A minibinder against a GAF domain-containing protein

The starting design was a 70-residue, three-helix minibinder that laid its third helix and the preceding loop against its target, a GAF domain-containing protein. All structures and binding outcomes here were computed, not measured.

Target sequence: MVHADASNFGANVTKEEAYKQVLEQAEGLFDGQRNWVCNLANTASLLWHAYHSLPSPSSAVNWAGFYTLDPSSATRQQLILGPFQGKVACQTIAFGRGVCGAAAAQKQTQLVADVDKFPGHIACDADSRSEVVVPVLDSEGQLRAIIDVDCALPDGFDEVDRVWLESLAALVGRSCDW

Starting binder: GQEERDARAEALLDRIRERLAAAKRDGPTPASIAELERLFAQYDAVIPGDQWIAGLYNKFFRLQERLAAQ

In silico complex, binder last:
Amino acid sequence: MVHADASNFGANVTKEEAYKQVLEQAEGLFDGQRNWVCNLANTASLLWHAYHSLPSPSSAVNWAGFYTLDPSSATRQQLILGPFQGKVACQTIAFGRGVCGAAAAQKQTQLVADVDKFPGHIACDADSRSEVVVPVLDSEGQLRAIIDVDCALPDGFDEVDRVWLESLAALVGRSCDW
Amino acid sequence: GQEERDARAEALLDRIRERLAAAKRDGPTPASIAELERLFAQYDAVIPGDQWIAGLYNKFFRLQERLAAQ
Repeated sequence: MVHADASNFGANVTKEEAYKQVLEQAEGLFDGQRNWVCNLANTASLLWHAYHSLPSPSSAVNWAGFYTLDPSSATRQQLILGPFQGKVACQTIAFGRGVCGAAAAQKQTQLVADVDKFPGHIACDADSRSEVVVPVLDSEGQLRAIIDVDCALPDGFDEVDRVWLESLAALVGRSCDW
Repeated sequence: GQEERDARAEALLDRIRERLAAAKRDGPTPASIAELERLFAQYDAVIPGDQWIAGLYNKFFRLQERLAAQ
């Protein structure tokens, strides 16, 4: 049965189709808009609604948003909570600490099937069981933010999520004045 | 039904995408803006208040700004 939700996603929407719409709408929203607060807030909202238009496990996403490079950190080795959808979360994350800190320090996507098996995992939300974190680099290759998406079920994310979120991160990175 | 409604919405979006691209490439005119207004109104009649196309509305808004600045 087709869910009669308010989204333009039909019952046949695949994860790839949902990400294509997120990318298209983000690109359109970023047209003439370079403010990172605005662009990151819109992107978090697009991701949130895209996941909740998909079947389990994607519908069990319980946090989607950003951490940004903390401008008040003297060493610039700390992230601070940026725009997001979900419950309140950790306000700051040191580079190298937890899944988000690893993504920032390594500038590499972290795709975690089970957070309980991730060495040094920091539980900002006790309900999270899987997580994907993607670094957002500016045009000079400097880390400016991370995309963080948490799911209340294990194995919530796969390589399709990684590929599309990396594309989105690249778009965000070049579309913001940091 | 739902399938016909979805097909109509998709066809309208394809036309909107095409007209936005053409207006961006060629520069907006009062005629191209009026056509886009009609297409967005037709889409809204099929899927009222659809926020999932907010990116397309923003592209349209930027074209309107360009026209007003001429």

In the binder's loop, W52 nestled against target S7, F9, L46, H49 and A50, while the backbones of binder W52, A54 and G55 hydrogen-bonded to target Q25. Along helix 3, N58 and R62 bonded to the target's main chain between G28 and G32, where a helix gave way to a loop. Binder R17 and K59 formed salt bridges with target E24 and E27, respectively.

1. The first candidate changed K to R at position 24, in helix 1, and D to N at position 50, in the loop. The lysine had grazed target D31, and the aspartate target S7 and N8. The pair seemed to enhance predicted affinity, and this became the running best. The binder shifted, with R24 bridging to target D31 and N50 just brushing target A6. The salt bridge was a plausible contributor, though neither replacement was tested alone.

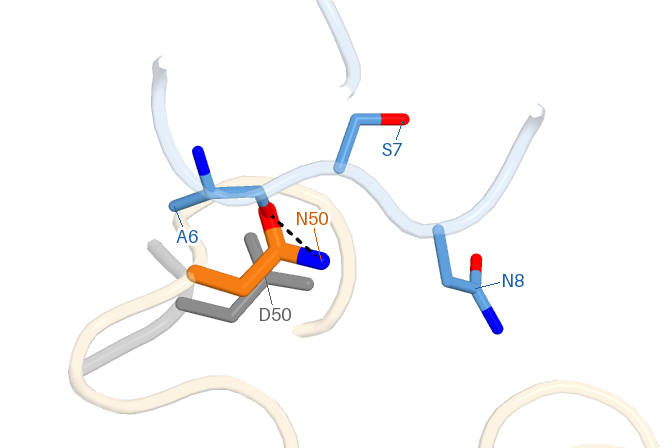
D to N at position 50, with the old side chain gray, the new one orange and target A6, S7 and N8 blue. Dashes in these pictures mark polar contacts in a single prediction; the text goes by what most predictions agree on, which may be fewer bonds.

2. Next came N to G at position 58 and R to F at position 62. The asparagine had bonded to the backbone of target G28, L29 and D31, and the arginine to that of D31 and G32. With these replacements, the binder was predicted to bind far worse, and they were dropped. No reliable placement emerged, perhaps because neither new residue could donate a side-chain hydrogen bond.

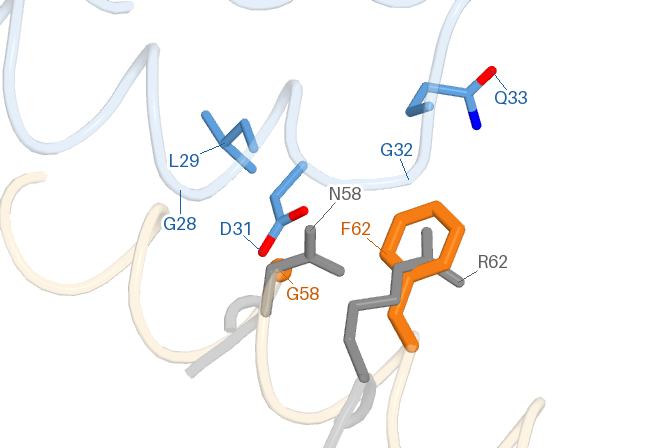
N to G at position 58 and R to F at position 62, near target G28, L29, D31 and G32.

3. This candidate combined N to D at position 50, beside target A6, with R to E at position 62, which had held target D31 and G32. Its modelled association was strongly disfavored relative to the running best, which stood. It could not be placed with confidence. The starting design had accommodated D50, so suspicion fell on a glutamate facing target D31 and backbone carbonyls.

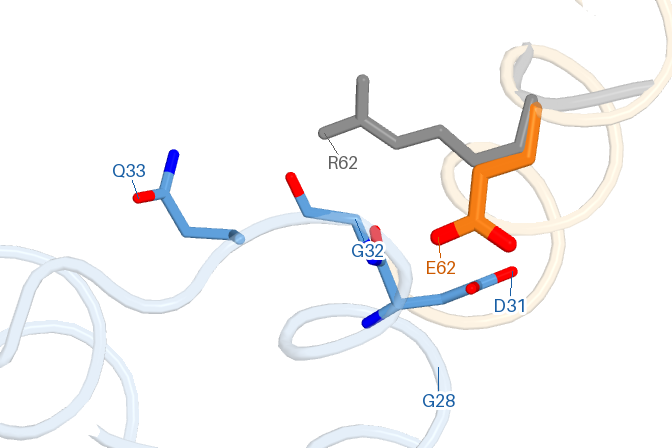
R to E at position 62, laid onto the earlier pose, near target D31, G32 and Q33.

4. In helix 3, G to T at position 55 accompanied N to R at position 58. The glycine had bonded to target Q25, and the asparagine to the backbone around target L29. The prediction, in short, was much worse binding, and neither was kept. The binding mode was uncertain, but either larger side chain might have crowded a close approach.

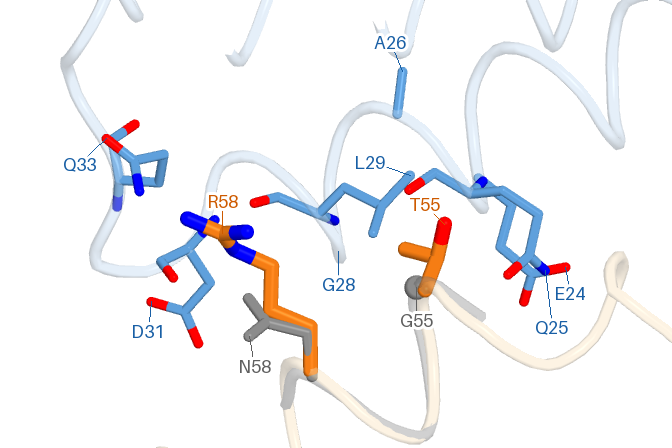
G to T at position 55 and N to R at position 58, overlaid on the earlier pose, near target Q25, G28 and L29.

5. The replacements N to E at position 58 and R to Q at position 62 altered both side chains bonded to the target's main chain. The model suggested far lower affinity, and both were discarded. No dependable complex resulted. Glutamate cannot donate hydrogen bonds as asparagine does, and glutamine lacks arginine's reach and charge, so either could have been responsible.

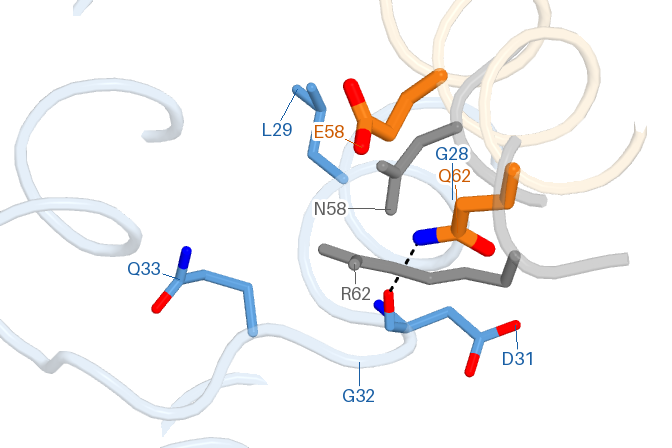
N to E at position 58 and R to Q at position 62, near target G28, L29, D31 and G32.

6. A single replacement, Q to M at position 51, changed a loop residue resting against target H49. It appeared to raise computed affinity and entered the running best. M51 retained target H49 and also reached L46. A flexible, nonpolar side chain probably suited this patch, extending the hydrophobic contact made by binder W52.

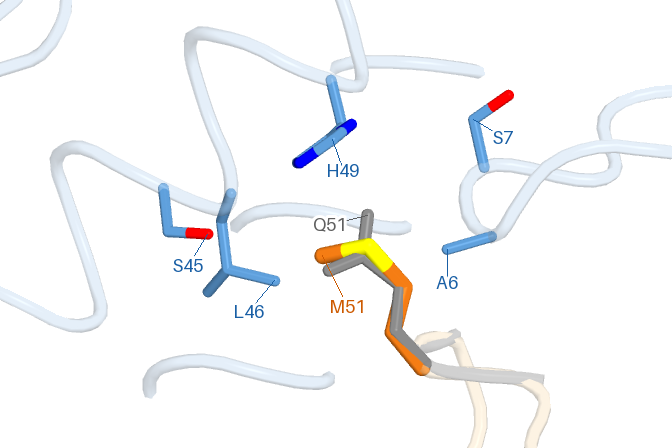
Q to M at position 51, beside target S45, L46 and H49.

7. Then M to L at position 51 was paired with K to Y at position 59. The methionine had covered target L46 and H49, while the lysine bridged to E27 and lay over G28. This binder was expected to bind much more weakly and was set aside. L51 touched target A4 and H49 but lost L46, and Y59 lay against target G28 and D31 without the bridge. Either loss might have mattered.

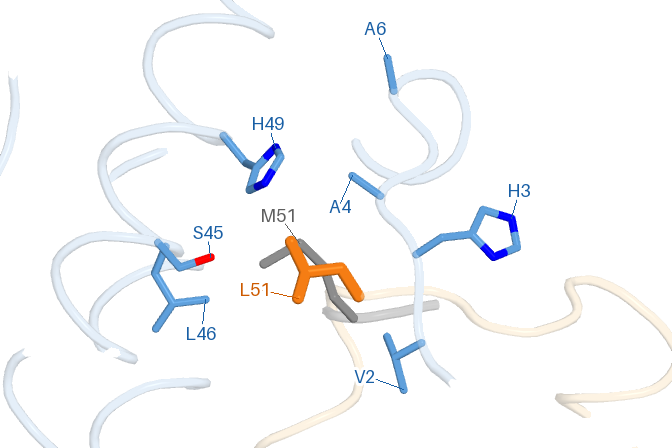
M to L at position 51, near target A4, L46 and H49.

8. This candidate carried Y to K at position 57, which had no steady partner, and K to I at position 59, which had met target E27 and G28. Its predicted association was favored, making it the new running best. K57 stayed clear, I59 rested on target G28, and binder R24 gained a salt bridge to target E27. Isoleucine may have suited the exposed glycine surface while R24 took over the charge pairing, but the two replacements were never separated.

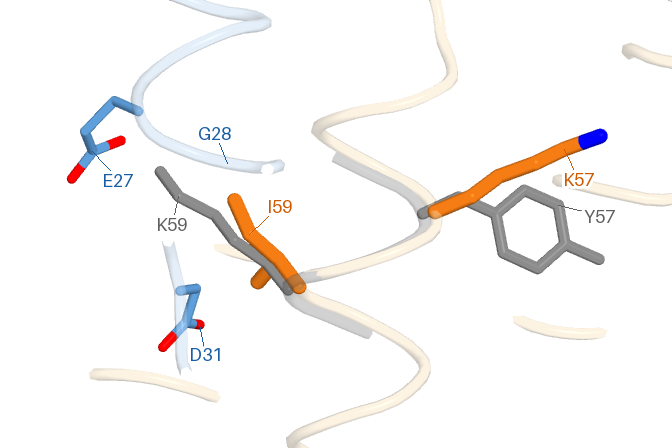
Y to K at position 57 and K to I at position 59, with target E27, G28 and D31.

9. Next were D to M at position 6, which had skimmed target N8, and R to S at position 62, which had gripped the backbone of target D31 and G32. The forecast was worse binding, so neither stayed. M6 found no lasting contact. S62 hydrogen-bonded to target D31 but lost G32 and the packing, suggesting that serine was too short to stand in fully.

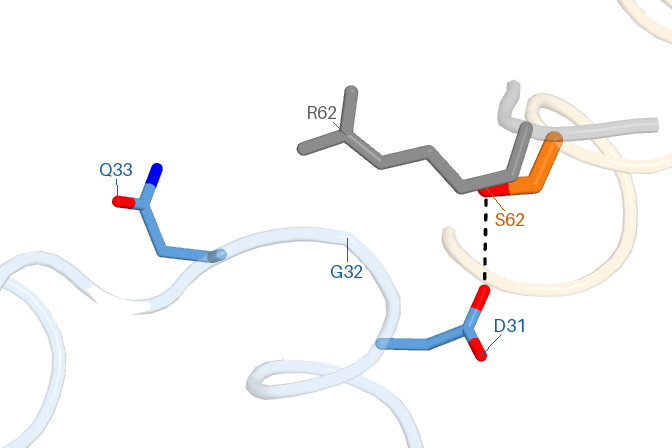
R to S at position 62, near target D31, G32 and Q33.

10. Here D to N at position 6, at the fringe near target N8, came with Y to H at position 43, off the interface in helix 2. The model left affinity about where it was, and the running best stood. N6 touched target V2, H43 engaged nothing steadily, and binder L56 lost its contact with target E24. These changes were apparently minor or offsetting.

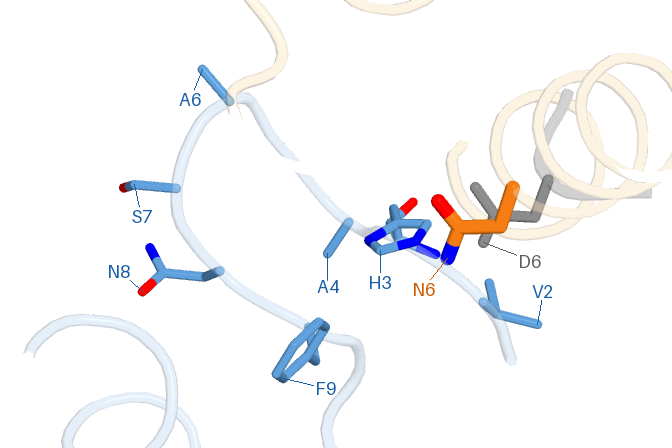
D to N at position 6, near target V2, S7 and N8.

11. In helix 1, Q to E at position 2 joined D to N at position 6. The originals had lightly touched target S7 and N8, respectively. The pair seemed to leave predicted affinity intact and was not adopted. Neither new residue held a contact, so those glancing touches probably contributed little.

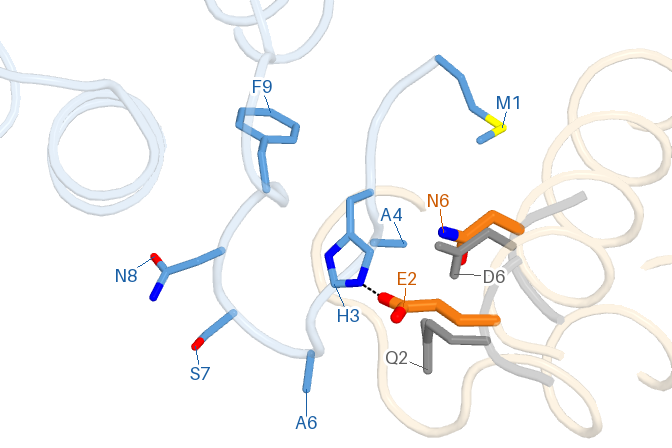
Q to E at position 2 and D to N at position 6, near target S7, N8 and F9.

12. The replacements I to V at position 33 and F to L at position 60 trimmed residues in helices 2 and 3 that lacked stable target contacts. With both in place, the binder was expected to bind about equally well, and the running best was retained. The smaller side chains also stayed off the target, presumably explaining the indifference.

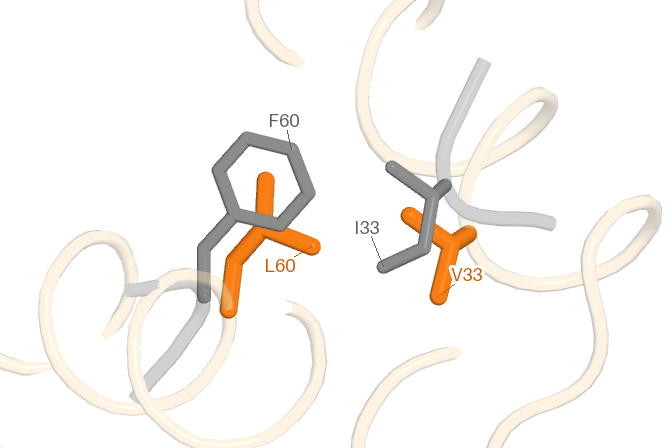
I to V at position 33 and F to L at position 60, with no target residue near enough to draw.

13. Then D to N at position 6 was tried alone, removing a charge that had grazed target N8. Modelled association was on par with the running best, which kept its aspartate. N6 had no persistent partner, and the charge appeared unimportant.

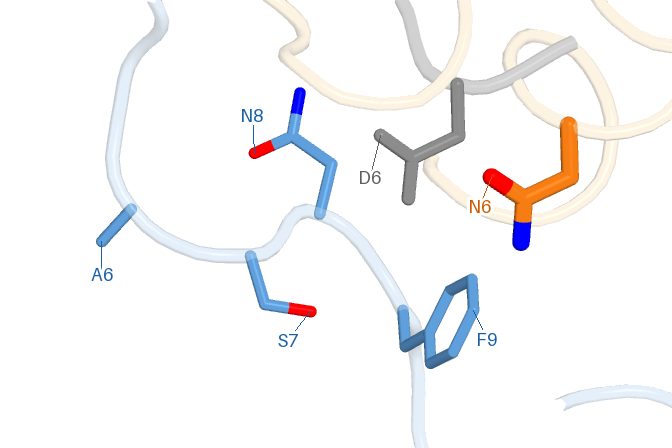
D to N at position 6, with target A6, S7, N8 and F9.

14. This candidate had A to L at position 9, clear of the target, and I to M at position 53, in marginal contact with target Q25. The prediction was essentially no change, and neither was carried forward. Although the binder shifted, L9 remained unengaged and M53 still only brushed target Q25, apparently adding nothing useful.

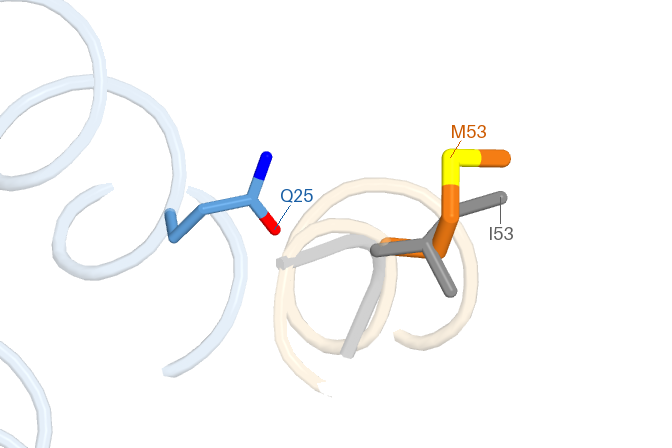
I to M at position 53, beside target Q25.

15. Next, A to G at position 9, again off the interface, accompanied R to F at position 17, which had lain against target E24 in a salt bridge. The model put affinity far lower, and the candidate was rejected. Neither new residue held the target, and the binder moved. Its N50 met target D5, but R24 lost target E27 and L56 lost target E24. The missing arginine was a likely cause, though glycine might also have loosened helix 1.

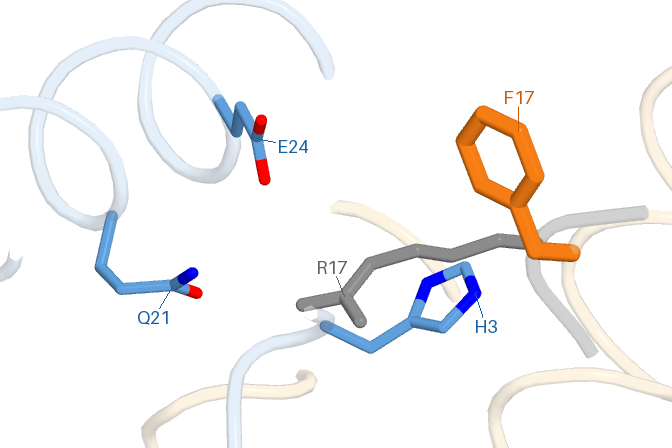
R to F at position 17, near target H3, Q21 and E24.

16. Then came W to R at position 52 and G to H at position 55. The tryptophan had sat among target Q21, V22, Q25, L46, H49 and A50, and both residues' backbones bonded to Q25. The pair seemed to diminish predicted affinity sharply and was dropped. There was no trustworthy pose to inspect. A charge in a largely nonpolar pocket, or added bulk at position 55, could have disrupted the fit.

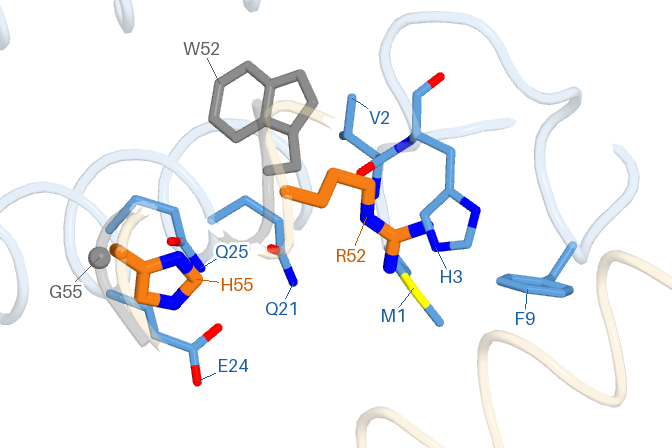
W to R at position 52 and G to H at position 55, placed on the earlier pose, near target Q21, E24 and Q25.

17. On its own, R to N at position 17 replaced the partner of target E24. The binder was predicted to bind far worse, so the arginine stayed. N17 made no steady contact, and as the binder shifted, its R24, W52 and L56 lost their side-chain contacts with target E27, Q25 and E24, respectively. Consistent with the phenylalanine candidate, a long, positive side chain here appeared to hold the wider interface in register.

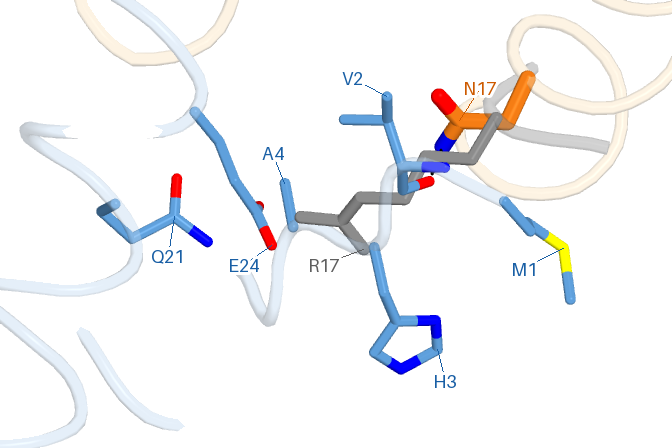
R to N at position 17, near target Q21 and E24.

The best design overall was candidate 8, carrying R24, N50, M51, K57 and I59. It had a confidently modelled interface and was predicted to bind far better than the start.

Final binder: GQEERDARAEALLDRIRERLAAARRDGPTPASIAELERLFAQYDAVIPGNMWIAGLKNIFFRLQERLAAQ

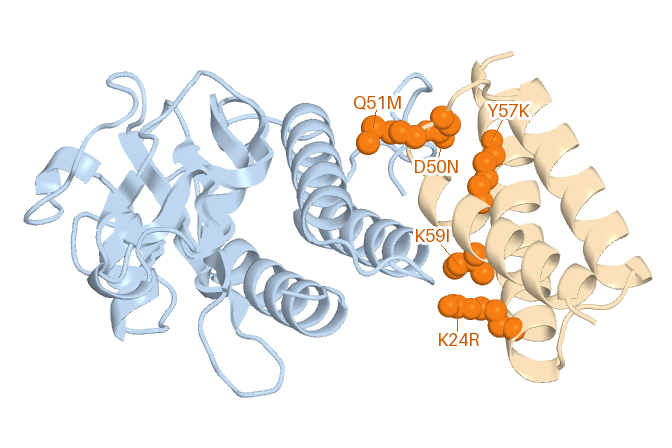
The whole final complex, with the target pale blue, the binder pale orange and side chains that differ from the start as orange spheres.

For this target, the predictions favored arginines at binder positions 17 and 24, facing the acidic run of target E24, E27 and D31. They favored methionine at 51 and tryptophan at 52 over target L46 and H49. Along helix 3, they preferred glycine at 55 beside target Q25, with the hydrogen-bond donors N58 and R62 meeting the target's backbone, and they accepted nonpolar I59 over target G28. Of these positions, only 17 and 51 were tested singly, so the rest were inferred from paired replacements and contacts. Binder positions 2, 6, 9, 33, 43, 53 and 60 tolerated some change without gain. The predictions argued against removing the charge at 17, putting a charge at 52, enlarging 55, or giving up the backbone hydrogen bonds made by 58 and 62.